The surface of the target that the binder covers is mostly helical. One stretch runs from N97 to A105, with Y101 as its large aromatic residue, and a second from N158 to I173 supplies A162, F165, K166, I169 and D170. At the edge lie E55 and N56 in a loop, the strand residue D153, and K154 and E155. The site therefore mixes nonpolar patches with both acidic and basic groups. The target is the Lipoprotein LPP20-like domain-containing protein from Campylobacterales, possibly shown here as a single domain.

Target sequence: MNKKIFLNSLAILAILNFTACSSKKEAYTPKKLEVECTIQGEKAPAWVCGSYEEENRFVAVGSAPYSKLGHNFTRNEAVLNAKTNLVNKIKATLQTNADSYMRSAGLKEQEEVEKVVTTVTKQTSNMTLSDSKQISYWQSSKDNSIFVLVAVDKESVNSYVANSFKKAIDNEIQIRNSEDALNNIQ

The binder is a 64-residue minibinder that meets this surface with two helices. Helix 1 carries I11, Y12, F15, F18 and D22; helix 2 carries E41, F43, Y51, F54, Q55 and L58. All structures and binding effects described here are computed predictions, not laboratory measurements.

Starting binder sequence: MSKKEKKKKRIYEIFDEFEERDKEIKEEHKKSGDDSEEAKEKFQKRANKNYEEFQKKLKEEASK

In silico complex, binder last:
């Protein structure tokens, strides 16, 4: 009487084996990271090689060689390097757009343009240093150098830049109007 | 209003349009209460598109 029951139990075990196979998930496909990053023969995350970009954040990588002052000092140096690179990237986008902003405001004199661009660049650099944050970290096992990735939201930078340009342009227009009034009094 | 004063007024209007839309987009996202990554990405795309339209308007004015 027990032989039929044992055969049914074996069929149940086969079902469990099928279920175990179906629980195997490969949730990650490295398809978007086609190019491998290798640093001194060591495999590194792709962003370490410096071609990583995001649609909605400005990002930059920085690094520091290992310091005798210790791990924390080395990490801080890498963060400073990364934030400096981020500032330089954002400066480039400002310079690309500045001609349109200045010409549309009627500020064509070289001195006026330089003052506005210098002011906005300084203010935006300070904002970027303050508001950017580390979003990733990697340390080489070969020489203990530290790499960091920093980011700042594009919408935050763009809002700040627009406001900074508005204020700087308005200030230069006020200065020009004051000079015109003074010259007419003479 | 002189031609020079009309141009200055138009420039301030372009900046003010950007600021008003920027505030609206931020308030709509905040009011939604949606903390998901999808909602943040949608907010950021809207804000970035508004900035692109702002830049386009300034470039058009510069060509006049």
């Amino acid at each position: 009487m027990n032989k039929k029951i044992f055969l049914n139990s074996l069929a149940i075990l086969a079902i469990l084996n099928f279920t175990a196979c179906s629980s195997k998930k490969e949730a990650y496909t490295p398809k978007k990271l086609e190019v491998e990053c290798t640093i001194q023969g060591e495999k590194a995350p792709a962003w370490v090689c410096g071609s990583y970009e995001e649609e909605n954040r400005f990002v930059a990588v920085g690094s520091a060689p290992y310091s005798k002052l210790g791990h924390n000092f080395t990490r801080n140096e890498a963060v400073l390097n990364a934030k400096t690179n981020l500032v330089n990237k954002i400066k480039a986008t400002l310079q690309t757009n500045a001609d349109s902003y200045m010409r549309s405001a009627g500020l064509k004199e070289q001195e006026e343009v330089e003052k506005v661009v210098t002011t906005v660049t300084k203010q935006t650099s300070n904002m970027t240093l303050s508001d950017s944050k580390q979003i990733s970290y990697w340390q080489s096992s070969k020489d203990n150098s530290i790499f960091v990735l920093v980011a700042v939201d594009k919408e935050s930078v763009n809002s700040y830049v627009a406001n900074s340009f508005k204020k700087a342009i308005d200030n230069e227009i006020q200065i020009r109007n004051s000079e015109d009034a003074l010259n007419n009094i003479q | 209003m002189s031609k020079k004063e009309k141009k200055k007024k138009r420039i301030y209007e372009i900046f003010d349009e950007f600021e008003e839309r920027d505030k609206e987009i931020k308030e709509e996202h905040k009011k939604s209460g949606d903390d998901s990554e999808e909602a943040k990405e949608k907010f950021q795309k809207r804000a970035n598109k508004n900035y692109e339209e702002f830049q386009k308007k300034l470039k058009e004015e510069a060509s006049k």

The starting design is the first parent. One variant carries I11V/F15M/F18M/Y51F. In the parent, I11 lies against S104 and A105, F15 covers F165, K166 and I169, and F18 sits on S159 and A162; Y51, on helix 2, hydrogen-bonds to Y101 and touches N158. The variant is predicted to diminish binding strongly, and the parent is kept. The model finds no reliable placement for it, so no new contacts can be read. A likely factor is the loss of aromatic surface at 15 and 18, though the four edits are not separated.

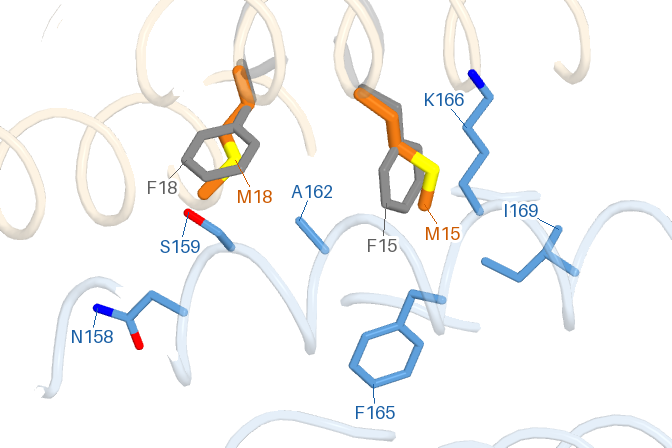
Close-up of F15M and F18M, with the old side chains in gray, the new ones in orange and the target's N158, S159, A162, F165, K166 and I169 in blue. Each close-up shows one of several predicted models, with close polar atoms joined by dashes; only those that persist from model to model count as bonds in the text.

The next variant, K8D/D22T, changes two helix 1 positions. K8 rests on the target's I173, and D22 hydrogen-bonds to S159. Binding is again predicted to diminish by a large margin, leaving the parent in place. The variant has no dependable modelled pose. Lysine has a long, partly nonpolar chain that can lie along I173, and the short, acidic aspartate probably cannot replace it; the share due to D22T is unknown.

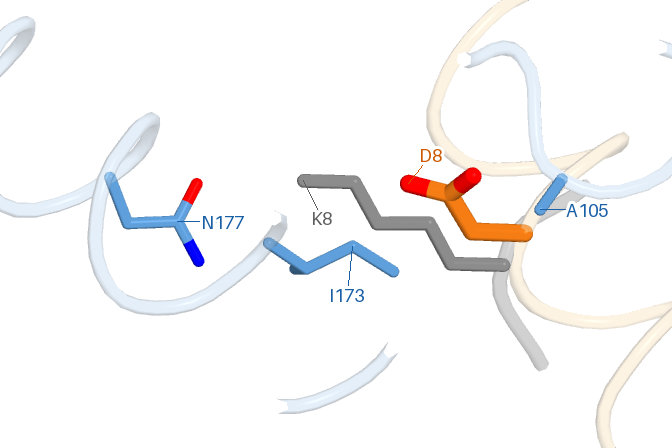
Close-up of K8D, with the target's A105, I173 and N177.

F43K/K45R/Y51W/Q55M moves the changes to helix 2. F43 packs against E155, K45 only grazes E55 and N56, Y51 bonds to Y101 and touches N158, and Q55 lies on Y101. The variant is predicted to diminish binding greatly, so the parent stands. Here the new contacts can be read: K43 has almost lost E155, R45 has little more than a brush with N56, W51 keeps N158 but not the hydrogen bond to Y101, and M55 reaches both N97 and Y101. F54 also gains Y101, while K26 loses its bond to S159. The added contacts of M55 evidently do not compensate, perhaps because polar contacts are lost elsewhere.

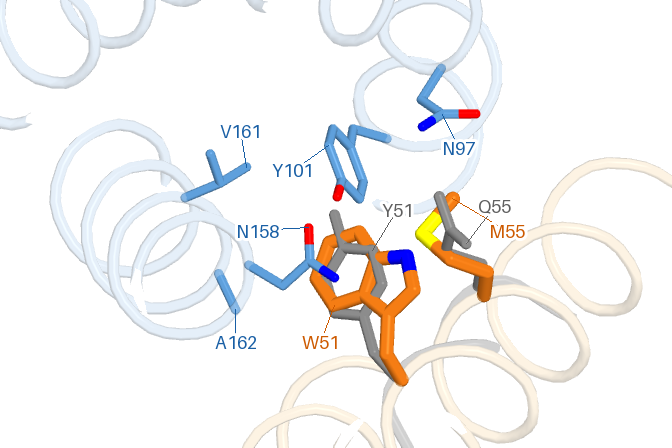
Close-up of Y51W and Q55M, with the target's N97, Y101, N158, V161 and A162.

I11T/E41Y pairs one edit on each helix. I11 packs on S104 and A105; E41 sits near the target's E55, where two negative charges face each other. This variant is predicted to boost binding, and it becomes the new parent. T11 keeps the packing and adds a hydrogen bond to the backbone of S104. Y41 hydrogen-bonds to E55 and packs on E55 and N56, while the unchanged E61 now touches S104. Removing the repulsion at E55 is a plausible contributor, but the two edits are not tested apart.

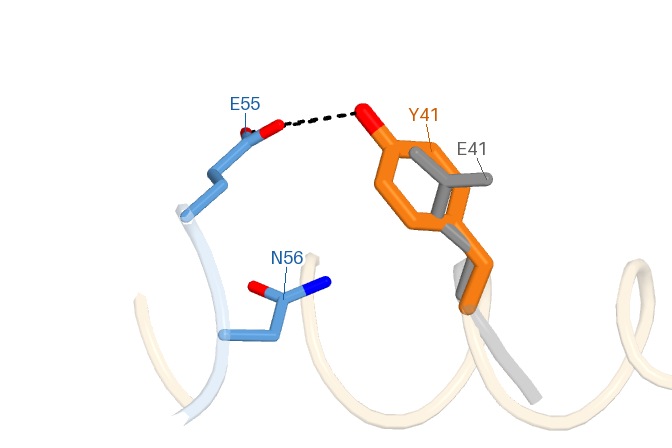
Close-up of E41Y, with the target's E55 and N56.

From this parent, with T11 and Y41 in place, comes F15Y/A62I. F15 now covers A162, F165, K166 and I169. A62, near the end of helix 2, packs on S100, R103 and S104, and its backbone hydrogen-bonds to R103. The pair is predicted to diminish binding severely, and the parent is unchanged. No trustworthy pose shows where either new side chain goes. The tyrosine hydroxyl may be unwelcome in a largely nonpolar contact, or the bulkier isoleucine may crowd its surroundings; the pair cannot tell these apart.

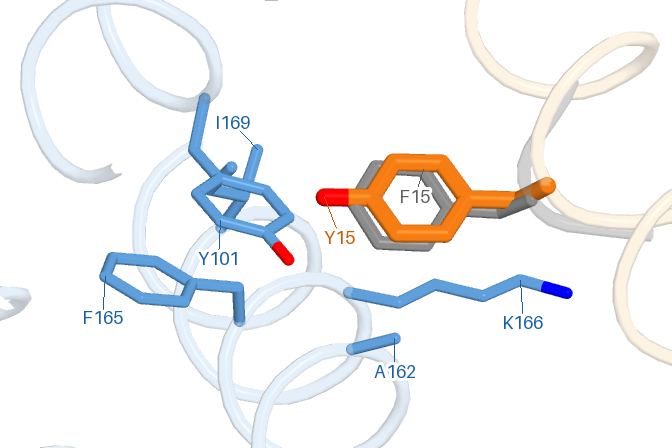
Close-up of F15Y, with the target's Y101, A162, F165, K166 and I169.

K26E/F54A alters a polar contact and a nonpolar one. K26 on helix 1 hydrogen-bonds to S159, and F54 on helix 2 packs against A162. Predicted binding diminishes sharply, and the parent remains. The model gives no settled position for the variant. Alanine is far smaller than phenylalanine, so lost nonpolar cover over A162 is a reasonable inference, with the effect of the charge reversal at 26 unresolved.

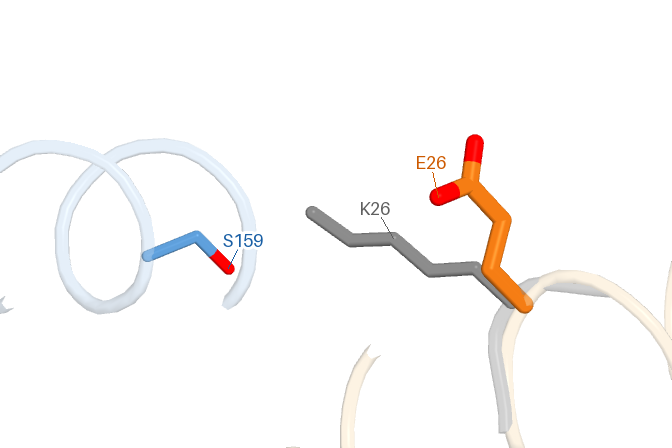
Close-up of K26E, laid onto the earlier design's pose, with the target's S159.

T11E/Y12R/F15N/K59Y edits three helix 1 positions and one on helix 2. T11 bonds to the S104 backbone and packs on S104 and A105; Y12 hydrogen-bonds to D170 and also touches I173; F15 covers its A162 to I169 patch; K59 lies on S100. The variant is predicted to diminish binding heavily and is not carried forward. Its contacts cannot be assigned with confidence. The small, polar asparagine is a poor substitute for a ring against F165 and I169, which may account for part of the loss.

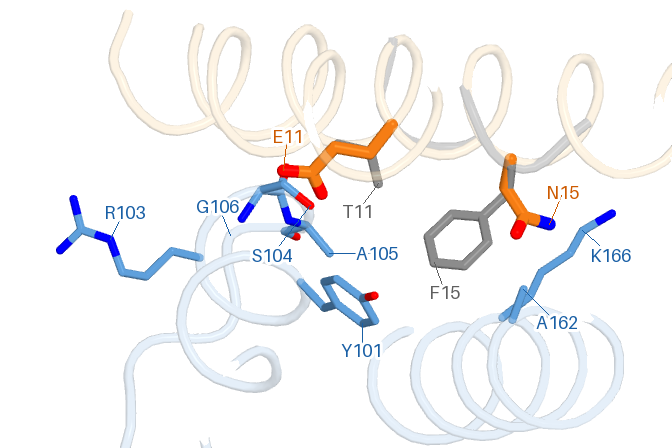
Close-up of T11E and F15N, laid onto the earlier design's pose, with the target's Y101, R103, S104, A105, G106, A162 and K166.

F15D/N48T returns to the same phenylalanine, which packs on A162, F165, K166 and I169, and adds a helix 2 edit at N48, a hydrogen-bond partner of N56. The predicted effect is to diminish binding by a wide margin; the parent holds. No firm pose emerges. Although K166 could attract an acid, a short charged side chain cannot supply the nonpolar cover of F15, and that is the likelier problem. N48T may also contribute.

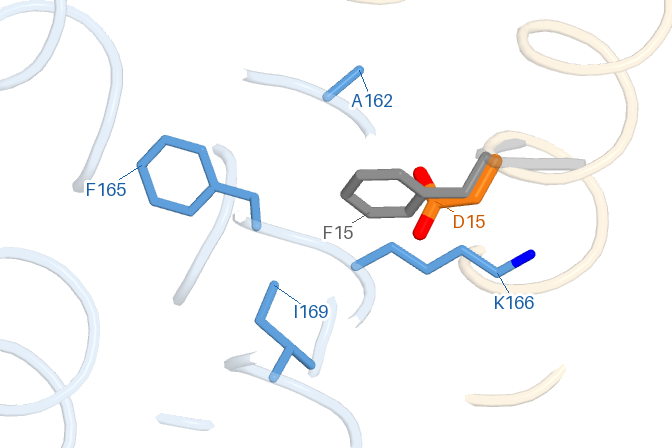
Close-up of F15D, laid onto the earlier design's pose, with the target's A162, F165, K166 and I169.

D22S/F54Y changes D22, which hydrogen-bonds to S159, and F54, which packs on A162. This variant, too, is predicted to diminish binding markedly, so the parent carries on. The modelled placement is too uncertain to interpret. Tyrosine keeps the aromatic ring but adds a polar hydroxyl, which may fit badly beside A162; the simultaneous change at 22 leaves that tentative.

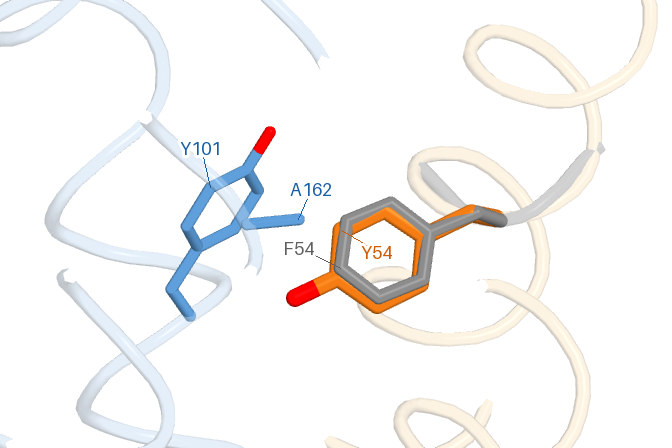
Close-up of F54Y, laid onto the earlier design's pose, with the target's Y101 and A162.

K7L/Q44K/F54Y/L58K spans both helices. K7 hydrogen-bonds to the backbone of R103 and packs on S104, Q44 touches N56 and bonds to D153, F54 covers A162, and L58 packs on Y101. Together the edits are predicted to diminish binding strongly, and the parent is retained. The new contacts stay undefined. One probable cost is L58K, which replaces a nonpolar side chain with a charged one against Y101, but any of the four could matter.

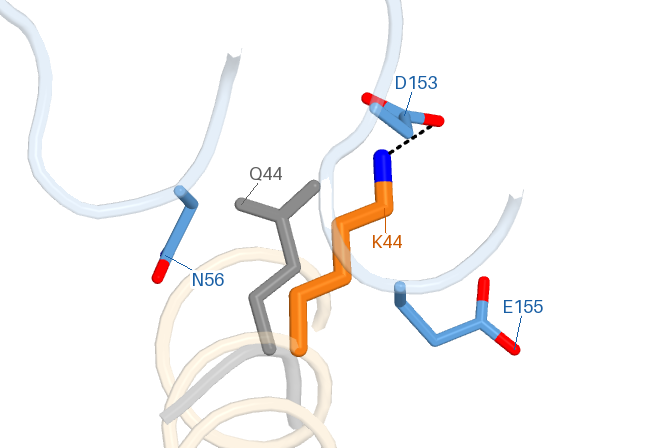
Close-up of Q44K, with the target's N56, D153 and E155.

K4R/T11V/F15Y/L58F starts from K4, held near the like-charged R176, along with T11 on S104 and A105, F15 on its A162 to I169 patch, and L58 on Y101. Binding is predicted to diminish greatly, and the parent survives. Even so, the pose is readable. R4 forms a salt bridge with D180, V11 keeps its packing but not the side-chain hydrogen bond, Y15 loses I169 while bonding to the K166 backbone, and F58 adds S104. Elsewhere, Q55 loses Y101 and F18 loses S159. Valine has no polar group to replace threonine's bond, yet the mixed gains and losses do not fully explain so large a drop.

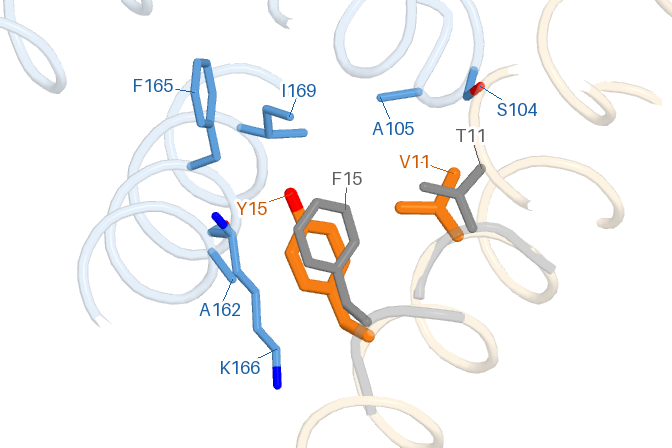
Close-up of T11V and F15Y, with the target's S104, A105, A162, F165, K166 and I169.

D16K/F18M/F43M/F54H edits a salt bridge and three aromatic positions. D16 pairs with K166, F18 packs on S159 and A162, F43 on E155, and F54 on A162. The variant is predicted to diminish binding substantially, and the parent is kept. Its pose is not reliable. K16 would bring a positive charge toward the positive K166, a likely source of repulsion, though the other three edits could also be costly.

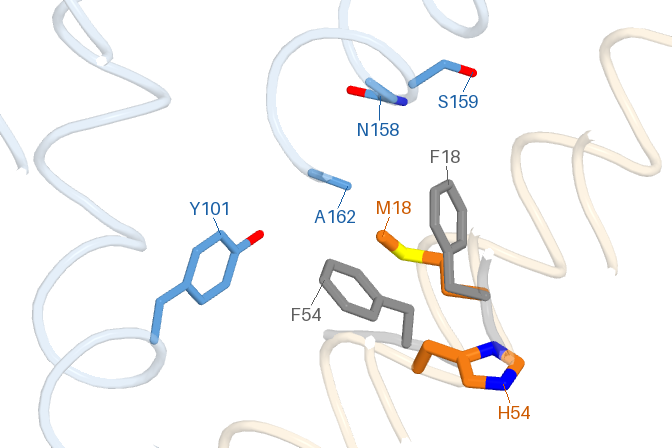
Close-up of F18M and F54H, laid onto the earlier design's pose, with the target's Y101, N158, S159 and A162.

F54Y/E61M combines two helix 2 edits: F54 covers A162, and E61, closer to the end of the chain, touches S104. The pair is predicted to diminish binding by a large amount, so it is set aside. With no confident placement, there are no contacts to explain the result. The added hydroxyl at 54 remains a possible cause, as does the change at 61.

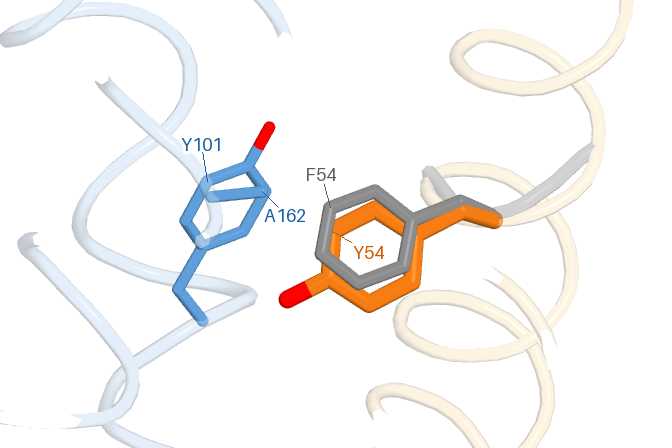
Close-up of F54Y, laid onto the earlier design's pose, with the target's Y101 and A162.

N48P/E61Q alters N48, which hydrogen-bonds to N56, and E61, which rests on S104. Predicted binding diminishes profoundly, and the parent stays. The variant's position is unresolved. Proline commonly disrupts a helix when placed within it, and its side chain cannot replace asparagine's hydrogen bond, so N48P is the more suspect edit, although E61Q is not tested alone.

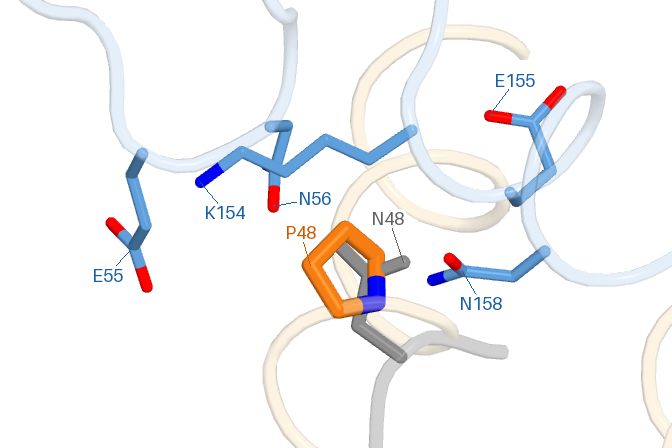
Close-up of N48P, laid onto the earlier design's pose, with the target's E55, N56, K154, E155 and N158.

Y12F/D22H/Q55N/E61L touches four contact positions. Y12 bonds to D170 and packs on D170 and I173, D22 bonds to S159, Q55 bonds to and packs on Y101, and E61 lies on S104. The variant is predicted to boost binding and becomes the parent. F12 gives up the hydrogen bond but now packs on K166, I169, D170 and I173. H22 bonds to E155 and also packs on S159; N55 and L61 keep their partners' contacts. F15 gains Y101 and loses I169, while K26 loses S159. The wider nonpolar contact of F12 may help, but the credit cannot be divided among the edits.

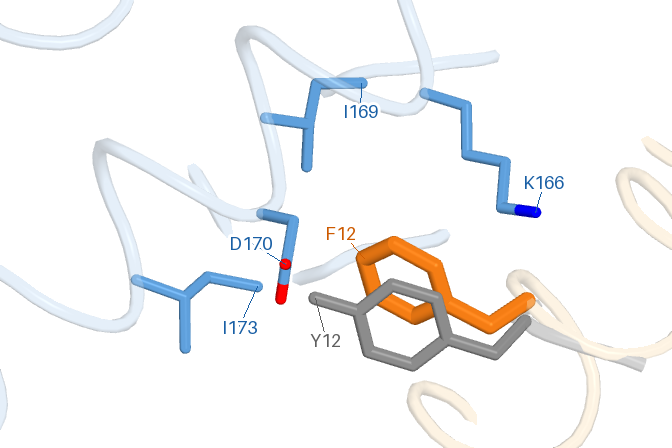
Close-up of Y12F, with the target's K166, I169, D170 and I173.

On this new parent, F15Y/F54Y adds a hydroxyl to each of two central aromatics. F15 packs on Y101, A162, F165 and K166; F54, facing it from helix 2, packs on Y101 and A162. The double edit is predicted to diminish binding drastically, and the parent is retained. No dependable pose is available. Since both edits keep the ring, the added polarity or size is the probable difficulty, at one position or both.

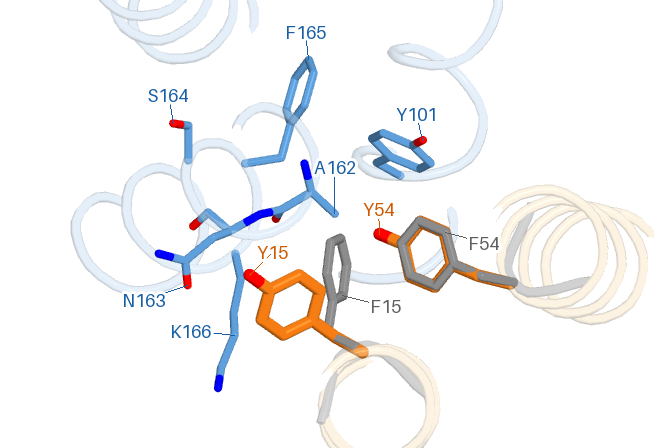
Close-up of F15Y and F54Y, laid onto the earlier design's pose, with the target's Y101, A162, N163, S164, F165 and K166.

F12L/F18N/F43L/Y51R replaces four aromatics. F12 covers K166, I169, D170 and I173, F18 packs on S159 and A162, F43 on E155, and Y51 bonds to Y101 and touches N158. The variant is predicted to diminish binding very considerably, and the parent is not replaced. L12 keeps only D170, N18 hardly meets A162, L43 has no lasting target contact, and R51 retains N158 but loses the bond to Y101. N55 also stops packing on Y101. The smaller or more polar side chains probably cover the surface less well, with the individual costs unknown.

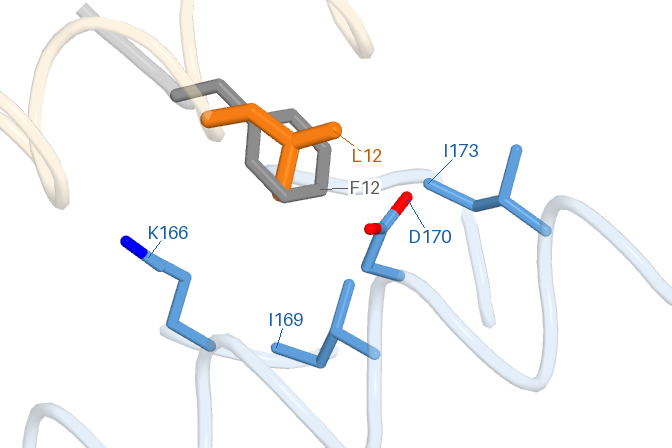
Close-up of F12L, with the target's K166, I169, D170 and I173.

The best design overall is therefore the parent carrying I11T/Y12F/D22H/E41Y/Q55N/E61L, predicted to bind far better than the starting design.

Final binder sequence: MSKKEKKKKRTFEIFDEFEERHKEIKEEHKKSGDDSEEAKYKFQKRANKNYEEFNKKLKELASK

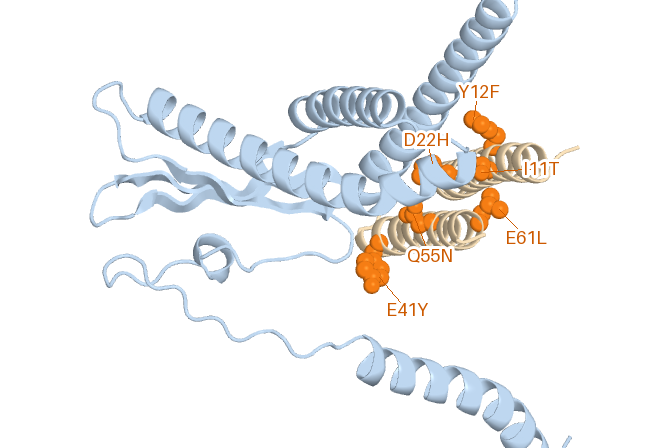
The whole final complex, with the target in pale blue, the binder in pale orange and the side chains that differ from the start as orange spheres.

What this target wants, as far as the predictions show, is a nonpolar, aromatic core framed by matched polar contacts. On helix 1, they favor phenylalanine at 12, 15 and 18, over the patch from S159 to I173. On helix 2, they favor phenylalanine at 54, against Y101 and A162, and leucine at 58, against Y101. Every tested replacement of F15, F18, F54 or L58 falls in a much weaker variant, but always beside other edits, so these preferences are consistent rather than proven. Tyrosine in place of F15 or F54 deserves particular caution.

Around that core, the predictions favor T11 at S104, H22 at E155 and S159, Y41 at E55, and N55 at Y101. D16 and E19 suit the positive K166, while Y51, Q44 and N48 offer hydrogen bonds to Y101, D153 and N56. L61 belongs to the best design, but E61 also touched S104, so the contacts do not reveal its particular advantage.

The edits to avoid are those that place an acid near E55, a lysine opposite K166, a proline within helix 2, or a small or polar residue where an aromatic covers the core. Extra contacts alone are a poor guide: M55 and F58 both gain some, yet their variants are predicted to bind much less well.